User: The target is a bacterial SRPBCC family protein.

Target sequence: MNMNNDAHGTLLAADTIRLQRTLPGPVERVWRYLTEPELRRQWLAGGAFGAPGDRHELVFRNNSLTENDEPAPAKYADMADEVRIHGRVVECTPHERLVITWNENDEGVGSEVAFELQPRGSEVELTLTHSRLPSRDSMLSVAGGWHAHLRVLIARLRDETPPGLWASFNQLEAEYDRLIPQATDPAAA

Starting minibinder: MTREQAERRLRELRRRVDAADGPEDAARARAAFMLFLFLLQPNAPRAERERYRRRLEALRRELDEK

Predicted complex (target, then binder):
Amino acid sequence: MNMNNDAHGTLLAADTIRLQRTLPGPVERVWRYLTEPELRRQWLAGGAFGAPGDRHELVFRNNSLTENDEPAPAKYADMADEVRIHGRVVECTPHERLVITWNENDEGVGSEVAFELQPRGSEVELTLTHSRLPSRDSMLSVAGGWHAHLRVLIARLRDETPPGLWASFNQLEAEYDRLIPQATDPAAA
Amino acid sequence: MTREQAERRLRELRRRVDAADGPEDAARARAAFMLFLFLLQPNAPRAERERYRRRLEALRRELDEK
């Protein structure tokens, strides 16, 4: 059952966002979409992981990721489409948990994203937690970015046409800008 | 991302900010800014990374004024 399978991410802390999704199973297939470059590039990024501790590159081609995207982004895809970021595998427990650093600099400083999988009958519950985010702008960007990419993942796992990545991000930017508090709001418990 | 990729993306962001006219253009520029931040971290010395950060902050301020 996929009702509410597009909920906004949750702020777990000032530096941490979580998203949860129900994915088609089995869990072994979902794991391949996280770990195998050819499958991962269909919804996120190519690039092979190394052994834990080894540096890897993720290769994004966001302007050509989805078929029915905004016309303006398609014009720019050929010039600036490919982006590479660096990271390392921190933890890897097959079919259960993958933790990688995100956009790690030369000093080993970066944020961290954890993918946790739990089989639920014929489906898989994914919990994605991105932590050590350094600013509100990064929180907004990460929440919107993962939300948009998870829409693509779900569509690919269902062999369906995904929504356009740019179209999704345009929508989600405004929504998350309202949801993520400005730094000066002391109140809200 | 390489230095060359970062400079290309910043030029694109600059063009979008400069050309933005009306709410729809501003929204597209904000989305491009957000996707760049999702992927941002040039593989470069710390001082160069700080210059990119300052340039992005300036672009964000200009965009917020539109």

Expert: All structures and binding changes here come from a computational model of the interface, so they are predictions rather than measurements.

User: Trial 1 is M1E/A32Q, in the binder's opening loop and second helix. The starting design has no reliable placement on the target, so neither residue has known partners. Would the variant bind weaker or stronger?

Expert: Weaker, the model predicts. Both changes add polarity, but the variant also lacks a reliable placement, so contacts cannot explain the drop. The starting design remains the parent sequence.

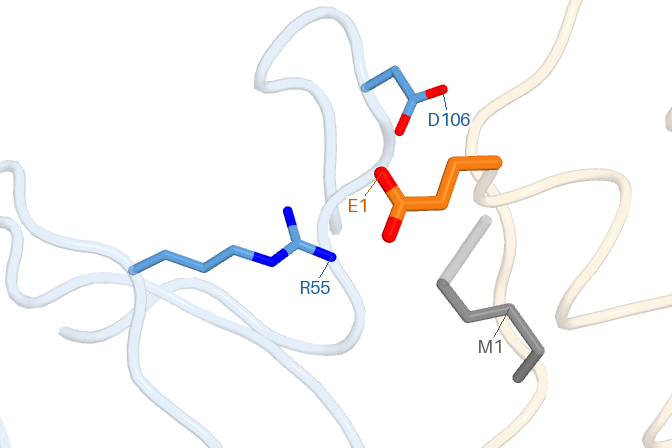
M1E near target R55 and D106, with the old binder overlaid on the new pose; old side chains are gray, new ones orange and target residues blue. Throughout, dashed lines are the polar contacts of just the one model drawn; some don't hold up in repeat predictions, and the text doesn't count them.

User: Trial 2 is Q5E/L39A, in the first and second helices, again without known partners. What is the consequence for binding?

Expert: Reduced binding is predicted, and the pair is dropped. The pose stays uncertain. Alanine offers less hydrophobic surface than leucine, but the added charge could also matter.

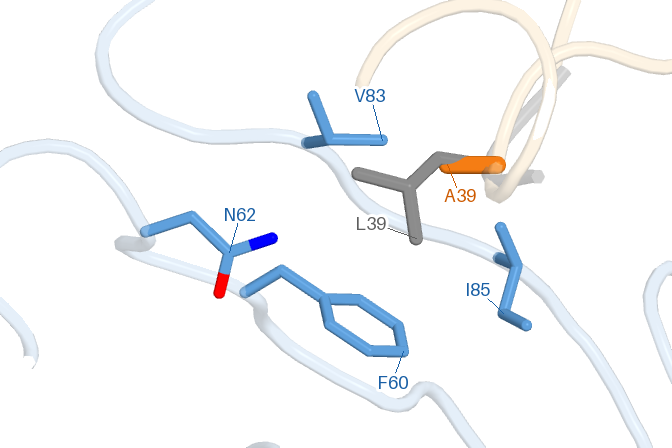
L39A with target F60, N62, V83 and I85.

User: Trial 3 pairs Q5E with N43A, in the loop after the second helix. Does that improve or spoil binding?

Expert: It seems to do neither in the prediction, and the parent sequence stays. No dependable pose appears. Since Q5E is tolerated here, L39A is the likelier culprit in trial 2.

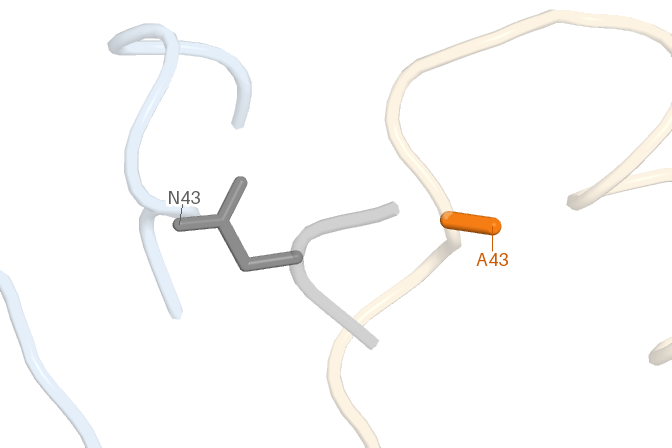
N43A, with the old binder overlaid on the new pose and no target residue close enough to show.

User: Trial 4 is R9L/L40N, at first-helix and loop positions with no established contacts. Up, down or flat?

Expert: Down, by prediction, so it is set aside. One site loses a charge and the other turns polar, with no trustworthy interface to show which matters.

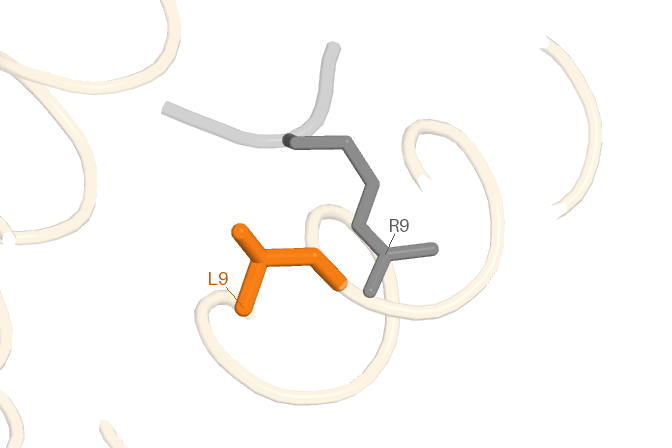
R9L, with the old binder overlaid on the new pose and no target residue within range.

User: Trial 5 is M34H/R60Y, in the second and third helices, where contacts are also unknown. Weaker or stronger?

Expert: Most likely weaker, and it is not kept. Rings replace two flexible side chains, but the placement remains too uncertain to give a reason.

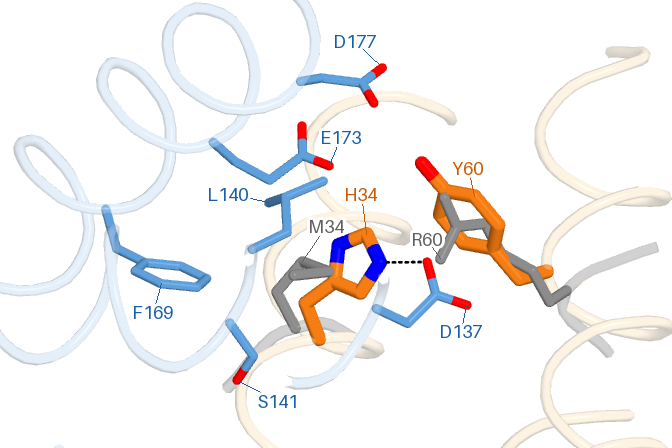
M34H/R60Y with target D137, L140, S141, F169, E173 and D177.

User: Trial 6, L37T/Q41L, alters the second helix and the following loop. How would you summarise its effect?

Expert: Reduced predicted binding, so the parent sequence stands. Trading a leucine at one site for a leucine at another yields no credible pose.

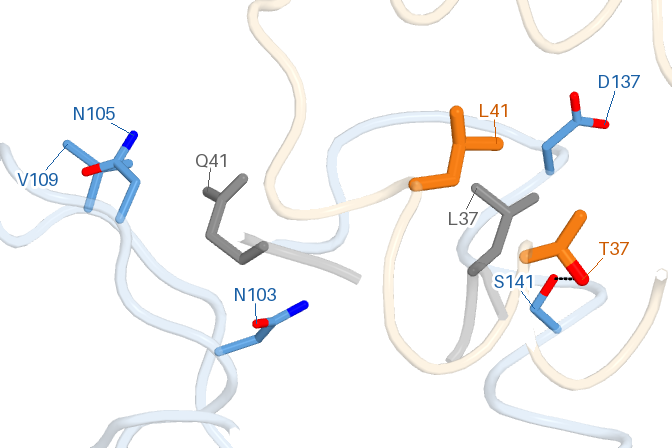
L37T/Q41L with target N103, N105, V109, D137 and S141.

User: Trial 7 is F38Q/R60K, in the second and third helices of the still unplaced binder. Does it help or harm?

Expert: It is expected to harm binding and is discarded. Losing an aromatic ring is more drastic than exchanging positive residues, though no firm contacts confirm that as the cause.

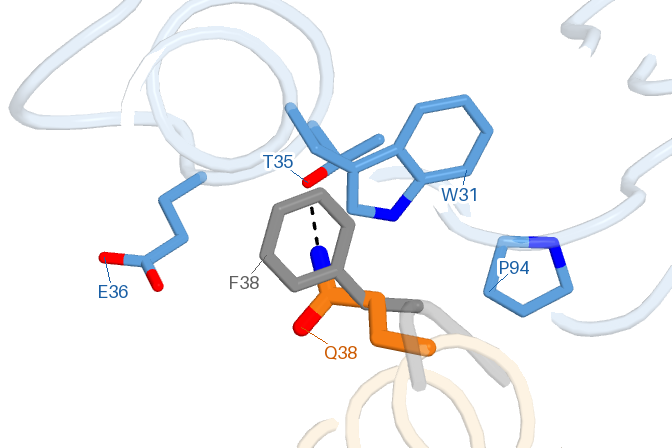
F38Q near target W31, T35, E36 and P94, with the old binder overlaid on the new pose.

User: Trial 8 is A31T/L35G, both in the second helix and without assigned partners. Up, down or flat?

Expert: Down in the model, and neither is kept. The pose is unresolved. Threonine and glycine both favor helices less than the residues they replace, which may contribute.

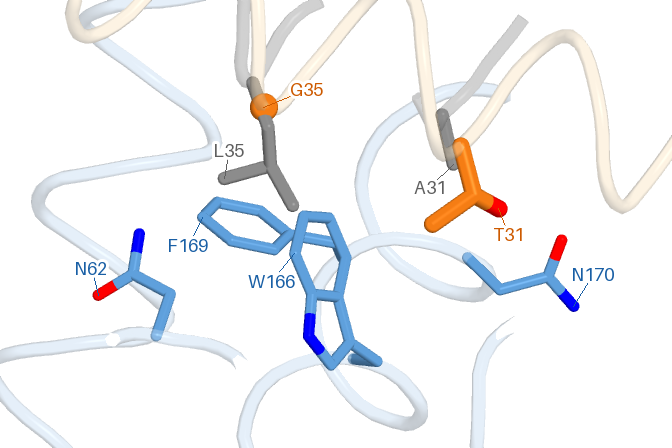
A31T/L35G with target N62, W166, F169 and N170.

User: Trial 9 is M1F/E12A, in the opening loop and first helix. Would this bind weaker or stronger?

Expert: Weaker is the prediction, leaving the parent sequence in place. The added hydrophobicity brings no settled pose, and the drop is unexplained.

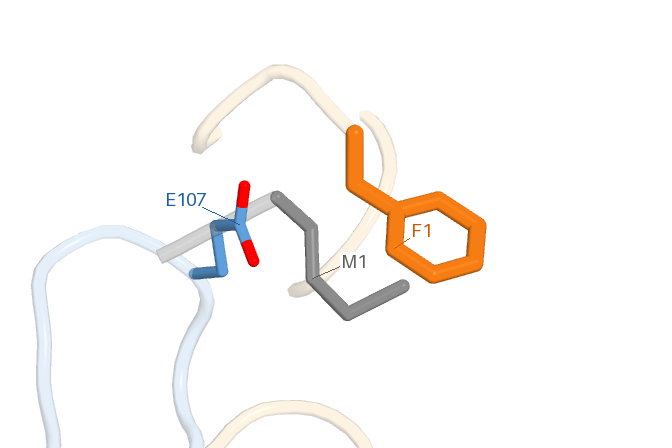
M1F near target E107, with the old binder overlaid on the new pose.

User: Trial 10, L37E/L39E, replaces two second-helix leucines whose partners are unknown. What follows for binding?

Expert: Reduced binding is expected, so the pair is dropped. There is again no reliable pose, though charging a hydrophobic stretch would plausibly make it harder to bury.

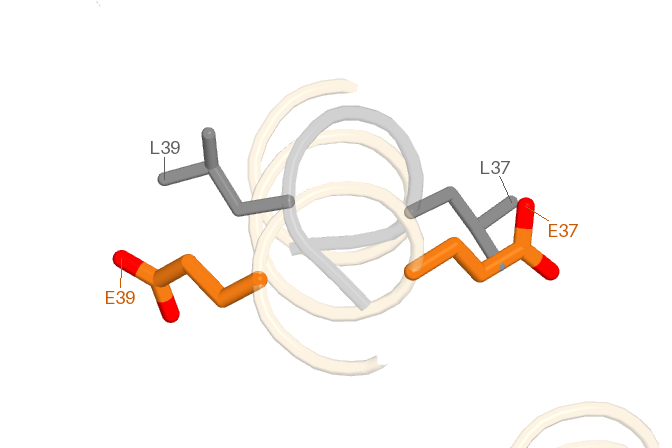
L37E/L39E, with the old binder overlaid on the new pose and no target residue nearby.

User: Trial 11 is L35F/L40N, in the second helix and the loop just beyond, neither with known contacts. Does it improve or spoil binding?

Expert: It improves predicted binding and becomes the parent sequence. The binder now has a credible pose: its F35 rests against target N62, W166 and F169, while its N40 grazes target V83 and N103. The phenylalanine may anchor the helix on that aromatic patch, but neither change is tested alone.

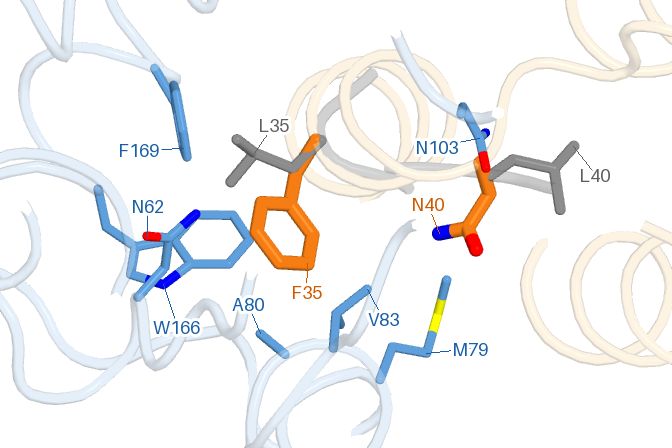
L35F/L40N with target N62, V83, N103, W166 and F169.

User: Trial 12 is A32E/Q41P. Binder A32 sits against target W166, and binder Q41 makes a backbone hydrogen bond to target N103. Up, down or flat?

Expert: Sharply down in the prediction, so it is rejected. The reliable pose is lost. Glutamate may be too large and charged for the spot beside the target's tryptophan, although proline could also disturb the loop.

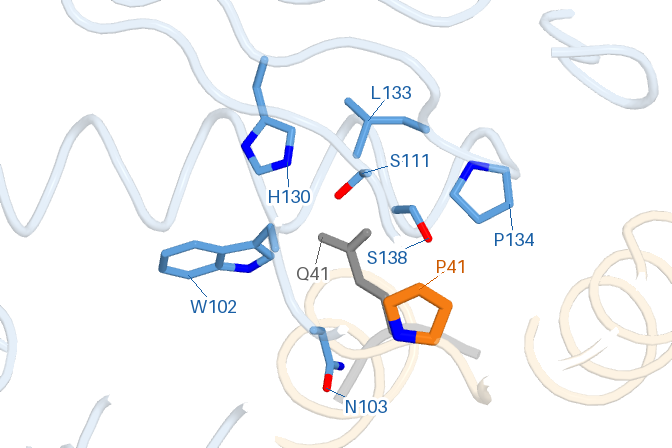
Q41P near target W102, N103, P134 and S138, with the variant overlaid on the earlier design's pose.

User: Trial 13 is L37G/L39V. Binder L37 leans on target D137. Binder L39 contacts target F60, V83 and I85, and its backbone bonds to target N103. Weaker or stronger?

Expert: Weaker, most likely, and it is not carried forward. The placement becomes uncertain again. Shorter, branched valine may fail to fill the hydrophobic site, which would fit the decline with L39A, but the glycine's share is unknown.

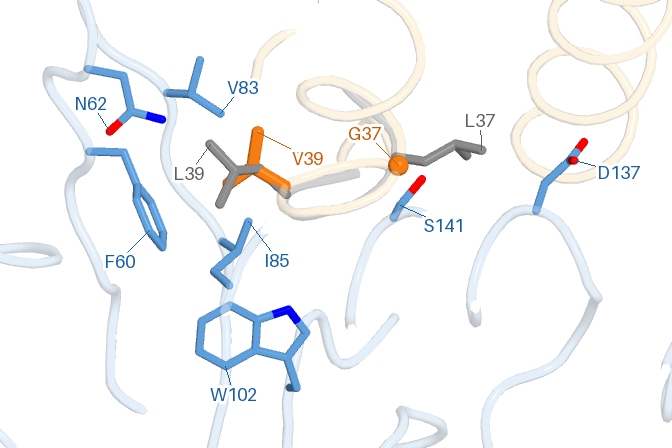
L37G/L39V with target F60, V83, I85, D137 and S141.

User: Trial 14 is F33T/N40L. Binder F33 only brushes target D137, and binder N40 lightly touches target V83 and N103. What is the consequence?

Expert: Reduced predicted binding, with no dependable pose, so the parent sequence holds. Such light contacts explain little. Asparagine may suit the loop's shape, or phenylalanine may support the binder's own fold.

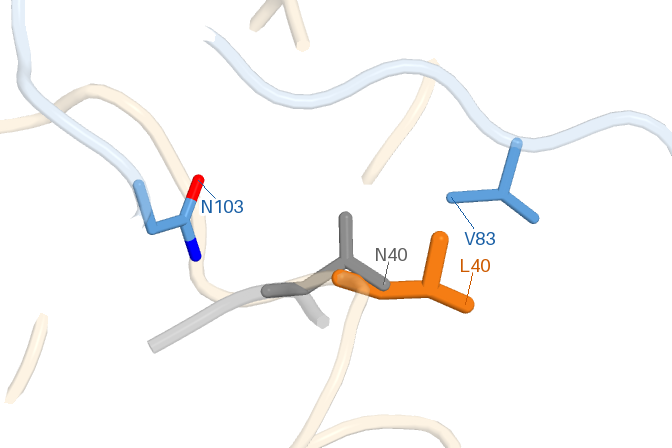
N40L with target V83 and N103.

User: Trial 15 is L37G/Q41P. Binder L37 lies against target D137, and the backbone of binder Q41 bonds to target N103. Does this improve or spoil binding?

Expert: It greatly improves predicted binding and becomes the parent sequence. Binder G37 just grazes target S141, and binder P41 keeps the backbone bond. The pose shifts: binder F38 leaves target S141 and gains target L44, binder M1 pairs backbones with target R84, and binder Q5 bonds to the backbone of target E82. An unfavorable approach between binder E12 and target D78 also disappears.

Removing a leucine beside an aspartate may let the helix reseat while proline stiffens the loop. Both changes appeared in losing pairs, which casts suspicion on their earlier partners, A32E and L39V, though the two may work only together.

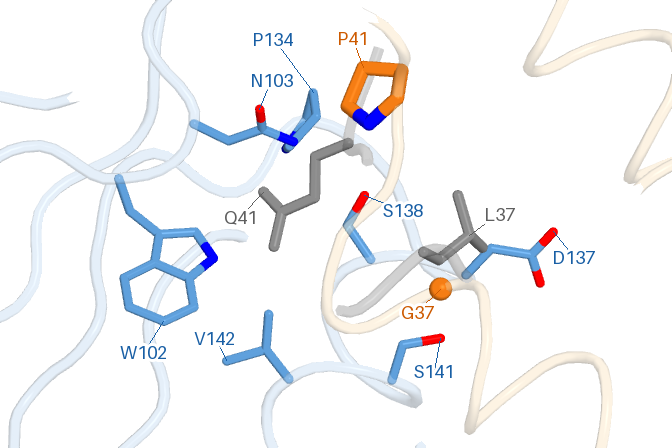
L37G/Q41P with target W102, N103, D137, S141 and V142.

User: Trial 16 is F35M/E57R. Binder F35 contacts target W166 and F169, and binder E57, in the third helix, sits near the similarly charged target D137. Up, down or flat?

Expert: Up, the model predicts, and this is the new parent sequence. Binder M35 keeps both aromatic partners and adds target N62 and L165, while binder R57 forms a salt bridge with target D137. Binder A32 regains target W166, binder R49 bonds to target N103 and binder R53 meets target P134, though binder R46 loses target V109. Turning repulsion into attraction probably helps, as may methionine's flexibility, but the credit cannot be divided.

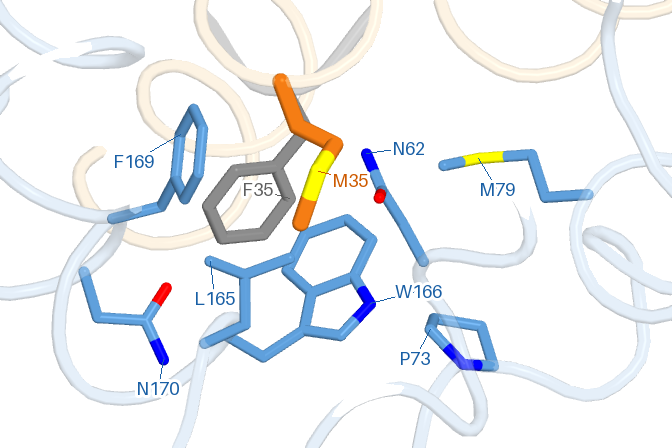
F35M with target N62, L165, W166 and F169.

User: Trial 17 is E12F/M35Y. Binder E12 lies along target K75 and Y76, and binder M35 nestles among target N62, L165, W166 and F169. Weaker or stronger?

Expert: Much weaker by prediction, so it is discarded. Binder F12 touches target P73, Y76 and M79 but leaves K75, and binder Y35 loses target L165. Binder Q5, A32 and F38 lose their contacts with target E82, W166 and L44, respectively. Phenylalanine was tolerated at 35, so tyrosine's extra hydroxyl may be the difficulty, or removing the acid beside the target's lysine may be.

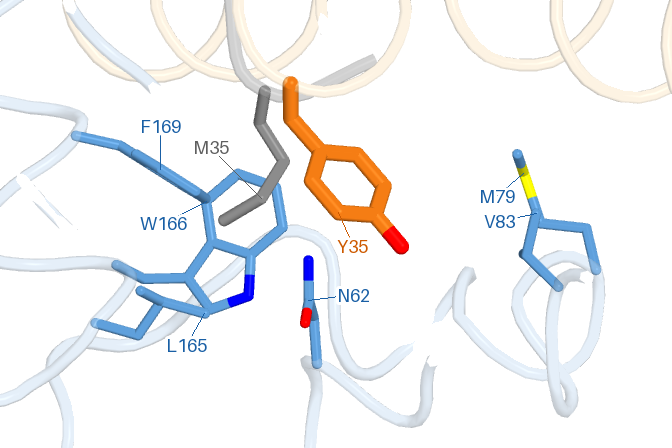
M35Y with target N62, L165, W166 and F169.

User: Trial 18 is R30K/A32N. Binder R30 makes a salt bridge with target E173, and binder A32 sits against target W166. What is the effect on binding?

Expert: Greatly reduced predicted binding, so the parent sequence stays. Binder K30 keeps the bridge and also touches target N170, but binder N32 leaves the tryptophan and bonds to the backbone of target D78. The pose shifts, and binder M1, Q5 and E12 lose target R84, E82 and Y76, respectively. With the bridge intact, and A32E also part of a large decline, crowding at 32 is the likelier cause.

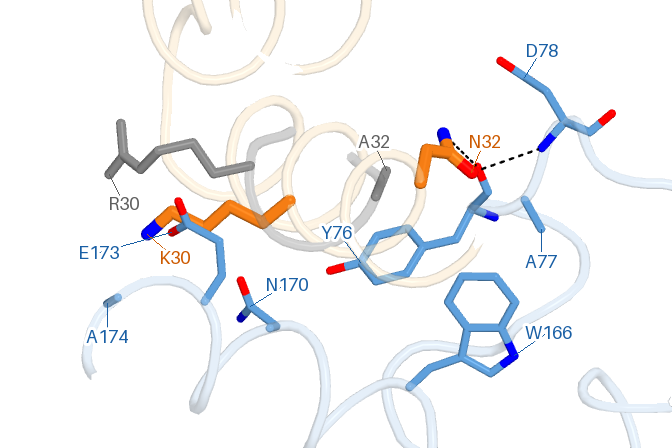
R30K/A32N with target Y76, D78, W166, N170 and E173.

User: Which design is best overall, and what does this target want?

Expert: The trial 16 design, carrying L35M/L37G/L40N/Q41P/E57R, has a confidently modelled interface and far better predicted binding than the start.

Its sequence is: MTREQAERRLRELRRRVDAADGPEDAARARAAFMMFGFLNPPNAPRAERERYRRRLRALRRELDEK

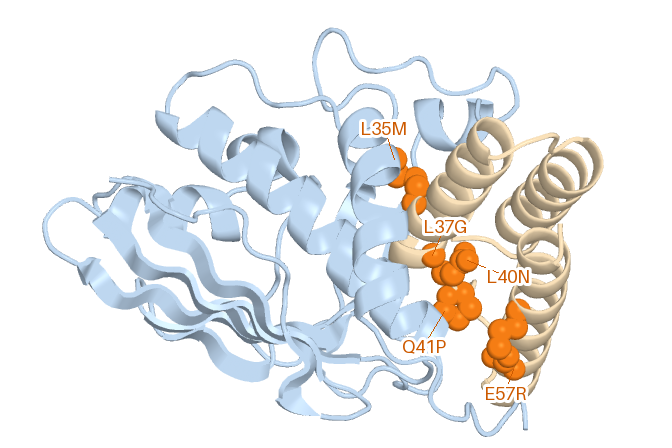
The whole final complex, with the target pale blue, the binder pale orange and side chains that differ from the start as orange spheres.

The predictions favor a hydrophobic second helix at the center. Binder F38 fits among target L44, W102, V142, W146 and H149, and binder L39 covers target F60, V83 and I85. Binder M34 and M35 flank target F169, and binder F36 meets target Y76 and M79. Small residues suit the rest of that helix: alanine at 32 against target W166, and glycine at 37 when paired with proline at 41.

Around this core, the model favors backbone hydrogen bonds from binder L39, N40 and P41 to target N103, and from binder M1 to target R84. It also favors positive charge facing the target's acids: binder R57 at target D137, binder R30 at target E173, and binder R60 at target E173 and D177.

The predictions argue against larger polar residues at binder position 32, smaller or polar ones at 38 and 39, tyrosine at 35, and an acid facing target D137. Each warning rests on paired changes, so it is an inference about the single position.